Researcher: The target is a bacterial TetR/AcrR family transcriptional regulator.

Target sequence: MKTLPSSKDATPSTVRRSPGRPSLPLDRIIAAALQIVDEEGSDALTMRILADRLKSGTATLYRHFADRGELVSQVIDRVFGEADIHQEAFAELRWQDSCSHLAHAMFHALRRHANIGPLLAQYVPLGPNANMIRELALAVLIRDGFPIALAARTYATLARYVLGFAIQSLPNLSADGHGGGHDQLSVTFRDLDSSRFPATVAASAALPIPLEDEFTFGLELIIEGLAQLHAGKNSRRAKR

Starting minibinder sequence: NFFEKLKKLFRSLISEFYKNGKYYAAFYLIKAYIELKKEYKKSGGEIDIEKLKRKLKEQYERAKEYERRYRRRRRRRR

A model of the two together, with the target as the first chain:
Amino acid sequence: MKTLPSSKDATPSTVRRSPGRPSLPLDRIIAAALQIVDEEGSDALTMRILADRLKSGTATLYRHFADRGELVSQVIDRVFGEADIHQEAFAELRWQDSCSHLAHAMFHALRRHANIGPLLAQYVPLGPNANMIRELALAVLIRDGFPIALAARTYATLARYVLGFAIQSLPNLSADGHGGGHDQLSVTFRDLDSSRFPATVAASAALPIPLEDEFTFGLELIIEGLAQLHAGKNSRRAKR
Amino acid sequence: NFFEKLKKLFRSLISEFYKNGKYYAAFYLIKAYIELKKEYKKSGGEIDIEKLKRKLKEQYERAKEYERRYRRRRRRRR
């Protein structure tokens, strides 16, 4: 019995594709991008850094996104999708409480990603989650008898408040306790020249307001003002 | 009519939470109310109103405790 070396000895086909390179689902890409923002800040989110994090080439990312701006828009919309909204209760809530629910849910979703603040400044909320949240707010208002123009202004005001407050406050949440927290600002105000700044010195022990308390106070003022406008328009319409 | 009384109680408790800045409690109670509604529908509407009101008031007390615990946790992280 005589066996010869087989032709397999000549050239085994040893080029292996890495089994860890299947096509990347869009959700995995957006999640990785959000993680970069959370860990390293918004400036760290580049197409190159994201591709490296995913162990992929940038060409794969450009199949999903025309540019960084489109990626950023989808990252922000993913954060909007995290809002803990329970619209099933809206039929039983007053419009004021439904709007408070939406605003708080949105604000707390944004707070979970404190580094997202700089990205919000240049974003227009047109993604599918932003569309749904806007629809919920408008539907609540219209069902309660808001004229369309007032409902639109109400939504726009509340949306601007939530996003604008988050843009201003999120960097402070990231930095709280690290080198200039709540107590330092009160001391700075207290130590101002009271002959020039008597009102600031007088108020210094009450400033700054804790951010959650400040958000809630401003939201309540806006909702009360809108309730007065809504009641006034209903009165004029009823008399007509 | 029967459901209207439960709804009025729920509505008043939620409004109280929001007016007092207790939004974690409001979230808790909203979720609990949704579950109570599911229980009522599953029963075919046979659950006694006083039992549902008692359950809602129990969940209201739990919502207050949830708010207190959450605020204590956030103070610790400062």

Modeller: Every structure and effect on binding here is a computational prediction, not a measurement.

Researcher: Which direction does binding move with F3M and F10Y in the binder's first helix?

Modeller: Sharply downward, by prediction. Position 3 makes no steady contact either way, and Y10 rests against the target's E92 and L93 as F10 does. The contacts don't explain the drop.

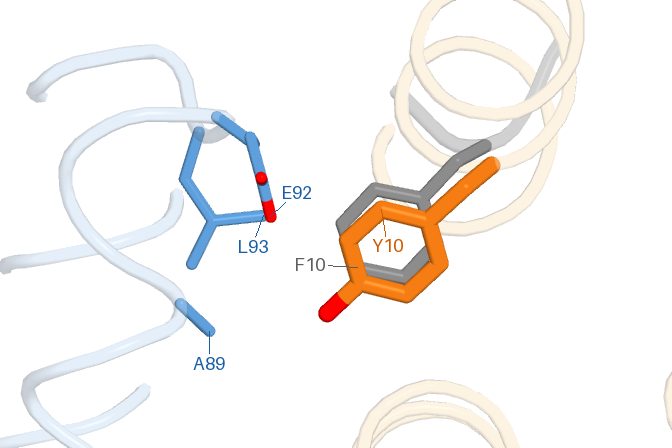
F10Y near target A89, E92 and L93, with the old side chain gray, the new one orange and target residues blue. In every panel, a dashed line is a polar contact in that particular model; the discussion ignores those that don't recur across predictions.

Researcher: Does the Y24F and K31A mutant, edited in helix 2, lose affinity?

Modeller: Yes, predicted affinity falls steeply. Without its hydroxyl, position 24 trades a hydrogen bond to target E212 for packing against H108. Alanine gives up K31's salt bridge with target D84, and the binder shifts. Either loss could matter.

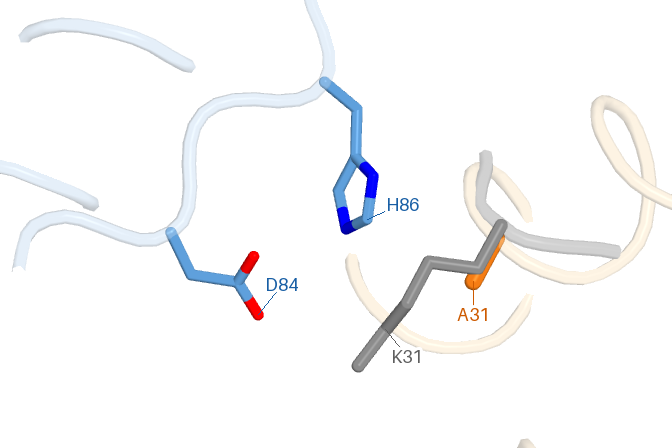
K31A near target D84 and H86.

Researcher: Do K7L, F10W and K19I in helix 1, plus Y33L in helix 2, disrupt association?

Modeller: Yes, severely in the model. L7 only grazes target E92, and the bulkier W10 loses hold of E92 and L93, while L33 still meets E92. Removing K19's like charge beside target R94 doesn't rescue the combination.

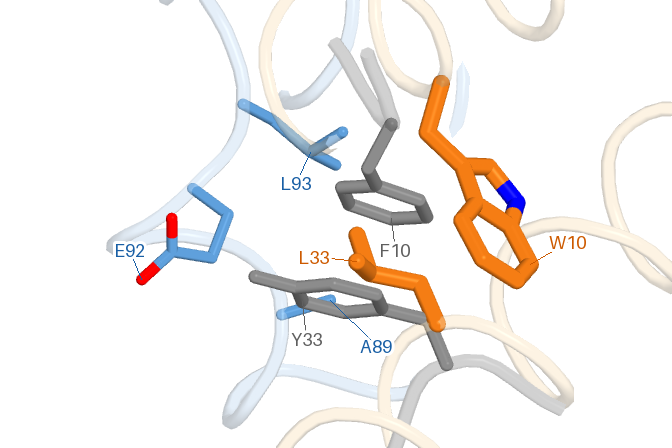
F10W and Y33L near target A89, E92 and L93.

Researcher: Does F27I, in helix 2, make a better or a worse binder?

Modeller: A better one, as predicted. F27 lies against target H101, H104 and A105, whereas isoleucine contacts H86. The binder's Y18 and Y24 gain hydrogen bonds to target H101 and H108, so the smaller side chain may let its neighbours settle. This mutant becomes the parent sequence.

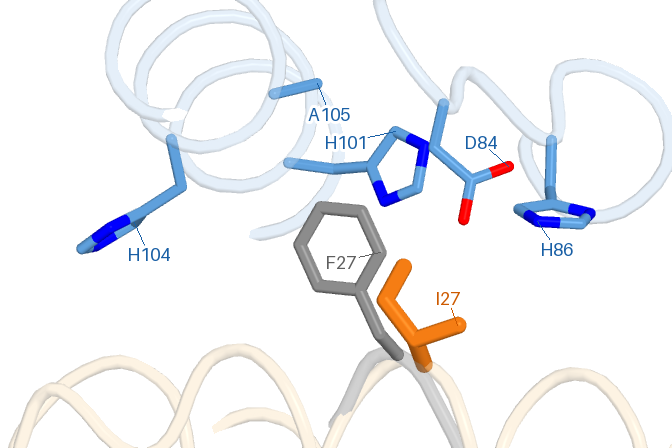
F27I near target D84, H86, H101, H104 and A105.

Researcher: How would binding shift with F10V?

Modeller: It is expected to weaken. Valine seems too short to reach target E92 and L93 as the phenyl ring does, and the binder's Y33 also loses its hydrogen bond to E92.

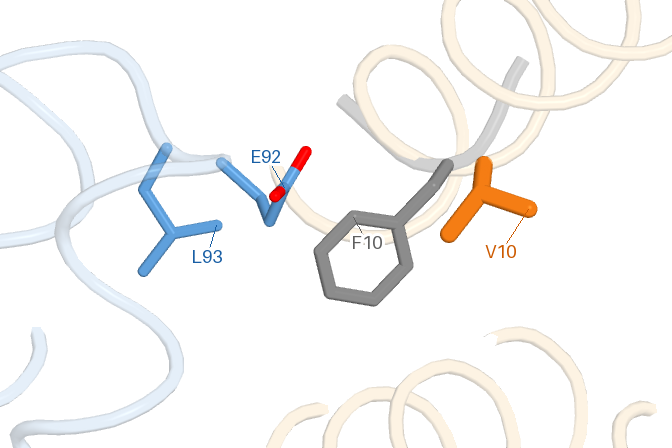
F10V near target E92 and L93.

Researcher: Which way does binding go with R11F in helix 1 and I30F in helix 2?

Modeller: Far downward in the prediction. In the parent sequence, R11 hydrogen-bonds to the backbone of target E92 and I30 touches H86. With two phenyl rings there, the binder has no reliable placement, so the cause is unclear.

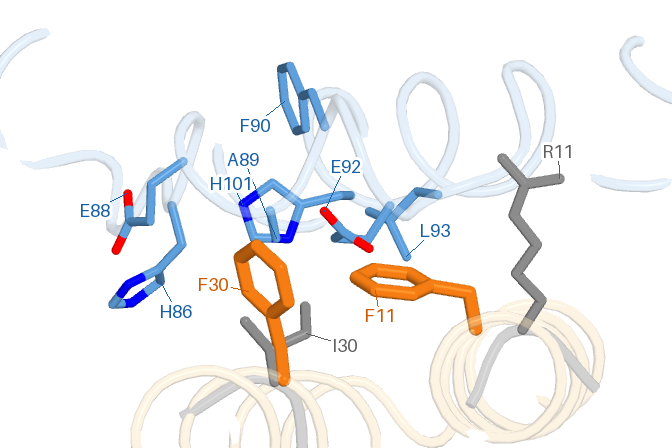
R11F and I30F overlaid on the parent pose, near target H86, E92, L93 and H101.

Researcher: Does I14E, in helix 1, cost affinity?

Modeller: Yes, a great deal of predicted affinity. I14 sits against target L93 and D97, and the mutant finds no convincing pose. A carboxylate would plausibly be unwelcome between a leucine and another acid.

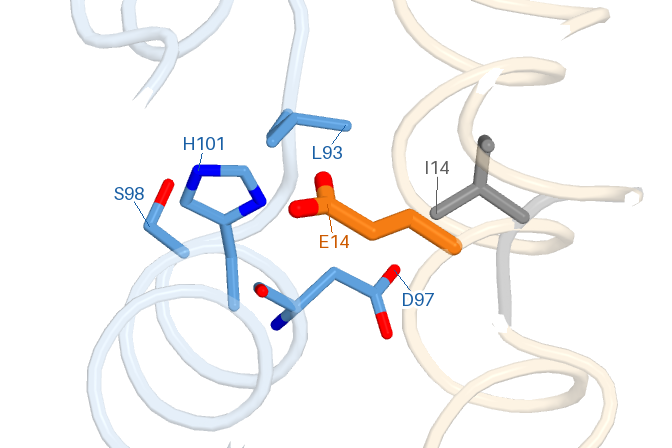
I14E overlaid on the parent pose, near target L93, D97 and H101.

Researcher: Do Y24K and Y33L disrupt association?

Modeller: No, modelled association is about the same. The tyrosines' hydrogen bonds to target H108 and E92 disappear, as do the binder's F10 contacts, though L33 still touches E92. Gains elsewhere, including a bond from binder Y70 to target E212, may compensate. The parent sequence stays.

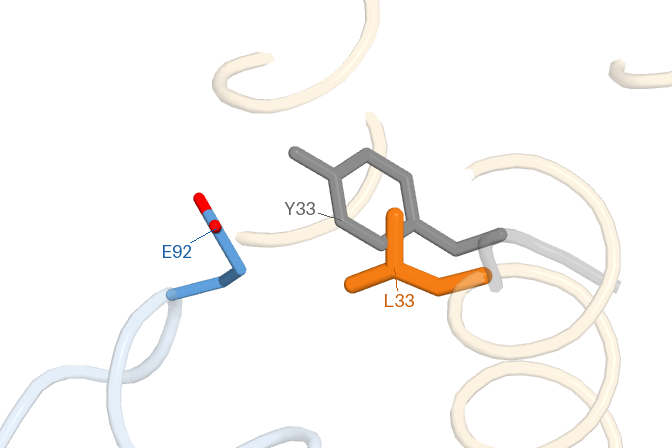
Y33L near target E92.

Researcher: Is the I14R mutant a better or a worse binder?

Modeller: Much worse, by prediction, with no trustworthy pose. Arginine could in principle pair with target D97, yet both charges fare badly here. That suggests position 14 needs a hydrophobic side chain against L93.

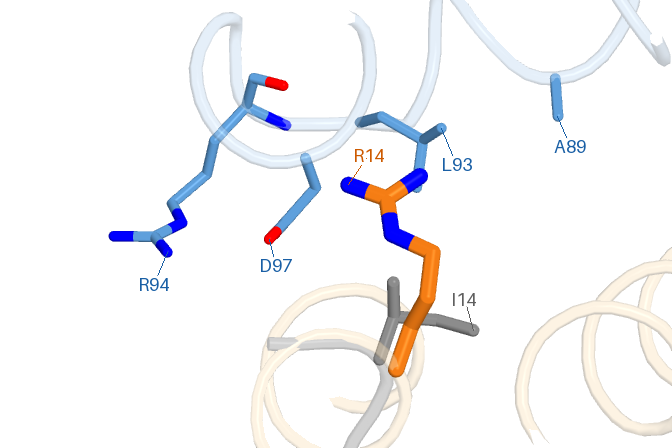
I14R overlaid on the parent pose, near target L93, R94 and D97.

Researcher: How would binding respond to R11Q in helix 1 and I34L in helix 2?

Modeller: It would probably strengthen. Glutamine keeps the bond to target E92's backbone while removing a positive charge beside R94, which may ease repulsion. L34 meets target E88 as isoleucine does, and binder K7 gains a bond to target A91's backbone. Neither edit is isolated, and both enter the parent sequence.

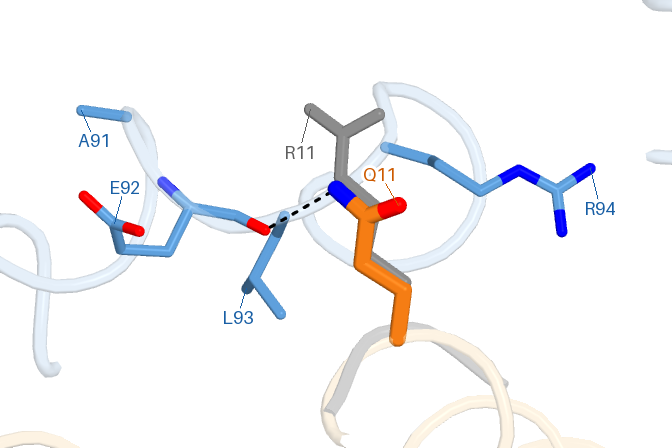
R11Q near target A91, E92, L93 and R94.

Researcher: Where does binding move with F3Y in helix 1 and I27N, K41E and K42E in helix 2?

Modeller: Upward, in the model. F3 only brushes target E92, but tyrosine's hydroxyl hydrogen-bonds to it. N27 keeps the contact with H86, and binder R71 gains a salt bridge with target E212. Positions 41 and 42 have no steady contact before or after. The credit can't be divided, and all four join the parent sequence.

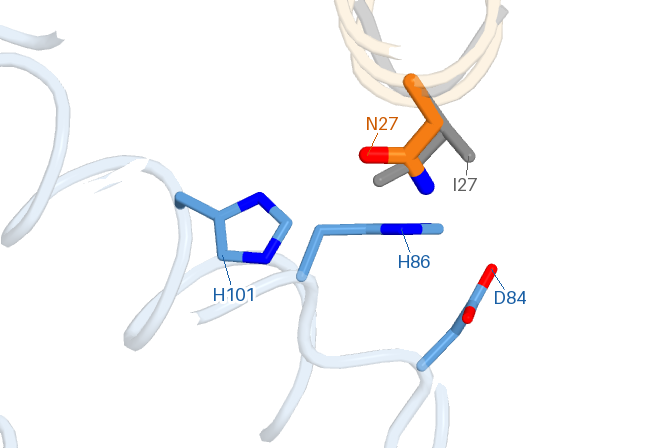
I27N near target D84, H86 and H101.

Researcher: Does the K7R mutant lose affinity?

Modeller: No, computed affinity is preserved. Arginine forms a salt bridge with target E92 in place of lysine's bond to the A91 backbone, apparently an even exchange. The parent sequence keeps K7.

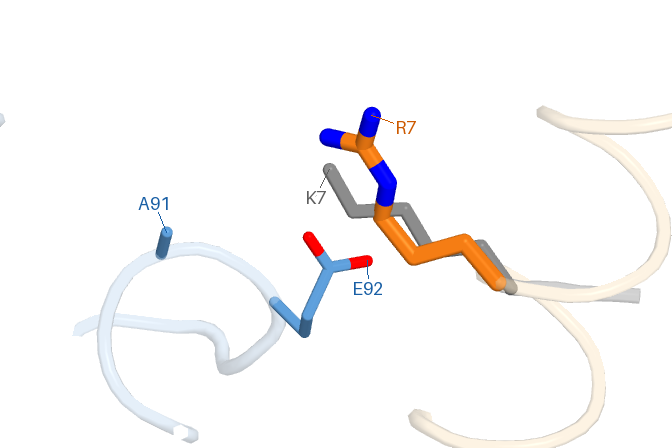
K7R near target A91 and E92.

Researcher: Do Y3L, K19L, Y33T and G21K, the last in the loop after helix 1, disrupt association?

Modeller: Yes, predicted association suffers heavily. L3 and T33 lose both tyrosine hydrogen bonds to target E92. L19 only skims E220, while K21 presses on T216, which glycine hardly reaches. Binder Y18 and Y24 also lose their bonds to the target's histidines. Several causes are possible.

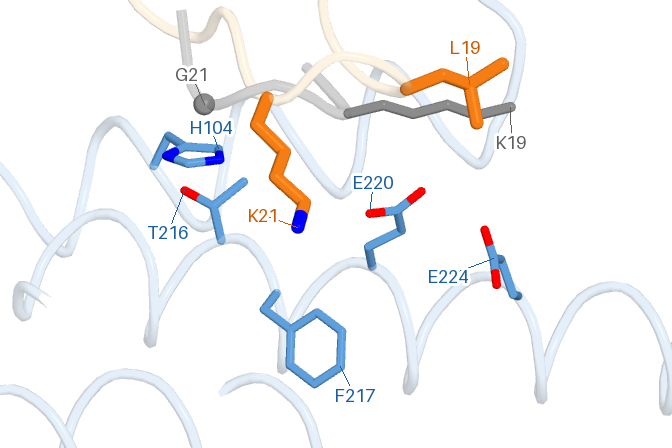
G21K and K19L near target H104, T216 and E220.

Researcher: Does G21H alone give a better or a worse binder?

Modeller: A far worse one, as modelled. Histidine also leans on target T216, and binder K7 loses its bond to A91. Glycine may allow a tight turn or close approach that larger residues hinder.

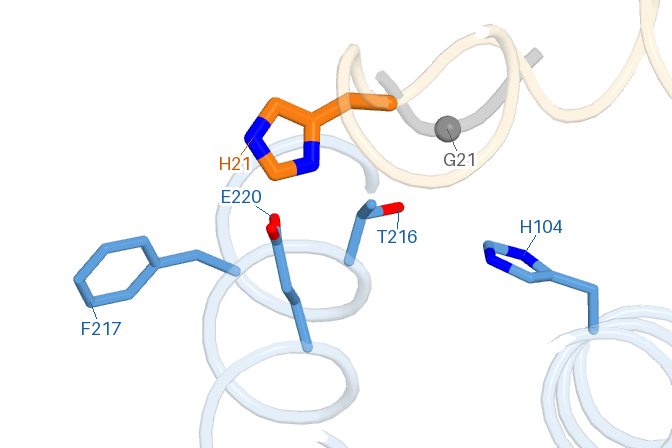
G21H near target H104, T216 and E220.

Researcher: How would binding shift with F10K and N20T in helix 1?

Modeller: It would likely weaken greatly. K10 bonds to target E92's backbone but gives up the ring's packing on E92 and L93, and binder Y3 and K7 lose their hydrogen bonds. Position 20 only grazes target T216 either way, making F10K the likelier cause.

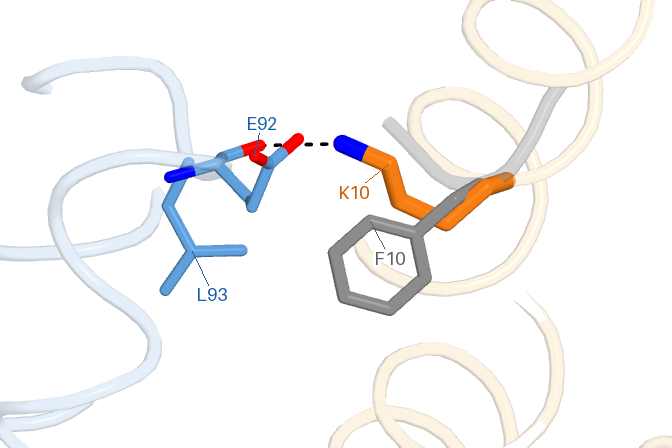
F10K near target E92 and L93.

Researcher: Which design is best overall?

Modeller: The one carrying F3Y, R11Q, I27N, I34L, K41E and K42E, predicted to bind far better than the start.

Final sequence: NFYEKLKKLFQSLISEFYKNGKYYAANYLIKAYLELKKEYEESGGEIDIEKLKRKLKEQYERAKEYERRYRRRRRRRR

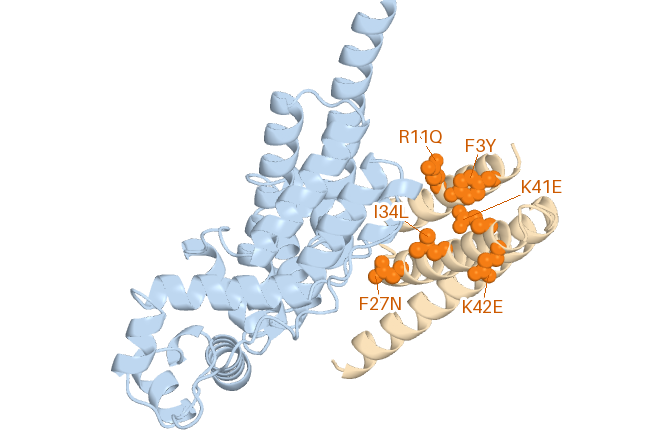
The final complex, with the target pale blue, the binder pale orange and side chains differing from the start as orange spheres.

Researcher: What does this target want from a binder?

Modeller: The predictions favor hydrophobic F10 and I14 against target L93, with donors and positive charges around E92: binder Y3, K7, Q11, Y33 and K37. Arginine serves equally at 7.

Binder S15 bonds to target R94 and D97, and the tyrosines at 18, 23 and 24 meet H101, H104 and H108, although Y24 and Y33 appear replaceable together. Something smaller than phenylalanine suits position 27, beside target H86. Binder I30 and L34 add packing, while R71 and R74 in helix 3 pair with target E212.

The predictions favor keeping glycine at 21 and avoiding charge at 14. They also discourage replacing F10, though only valine appears there without other edits.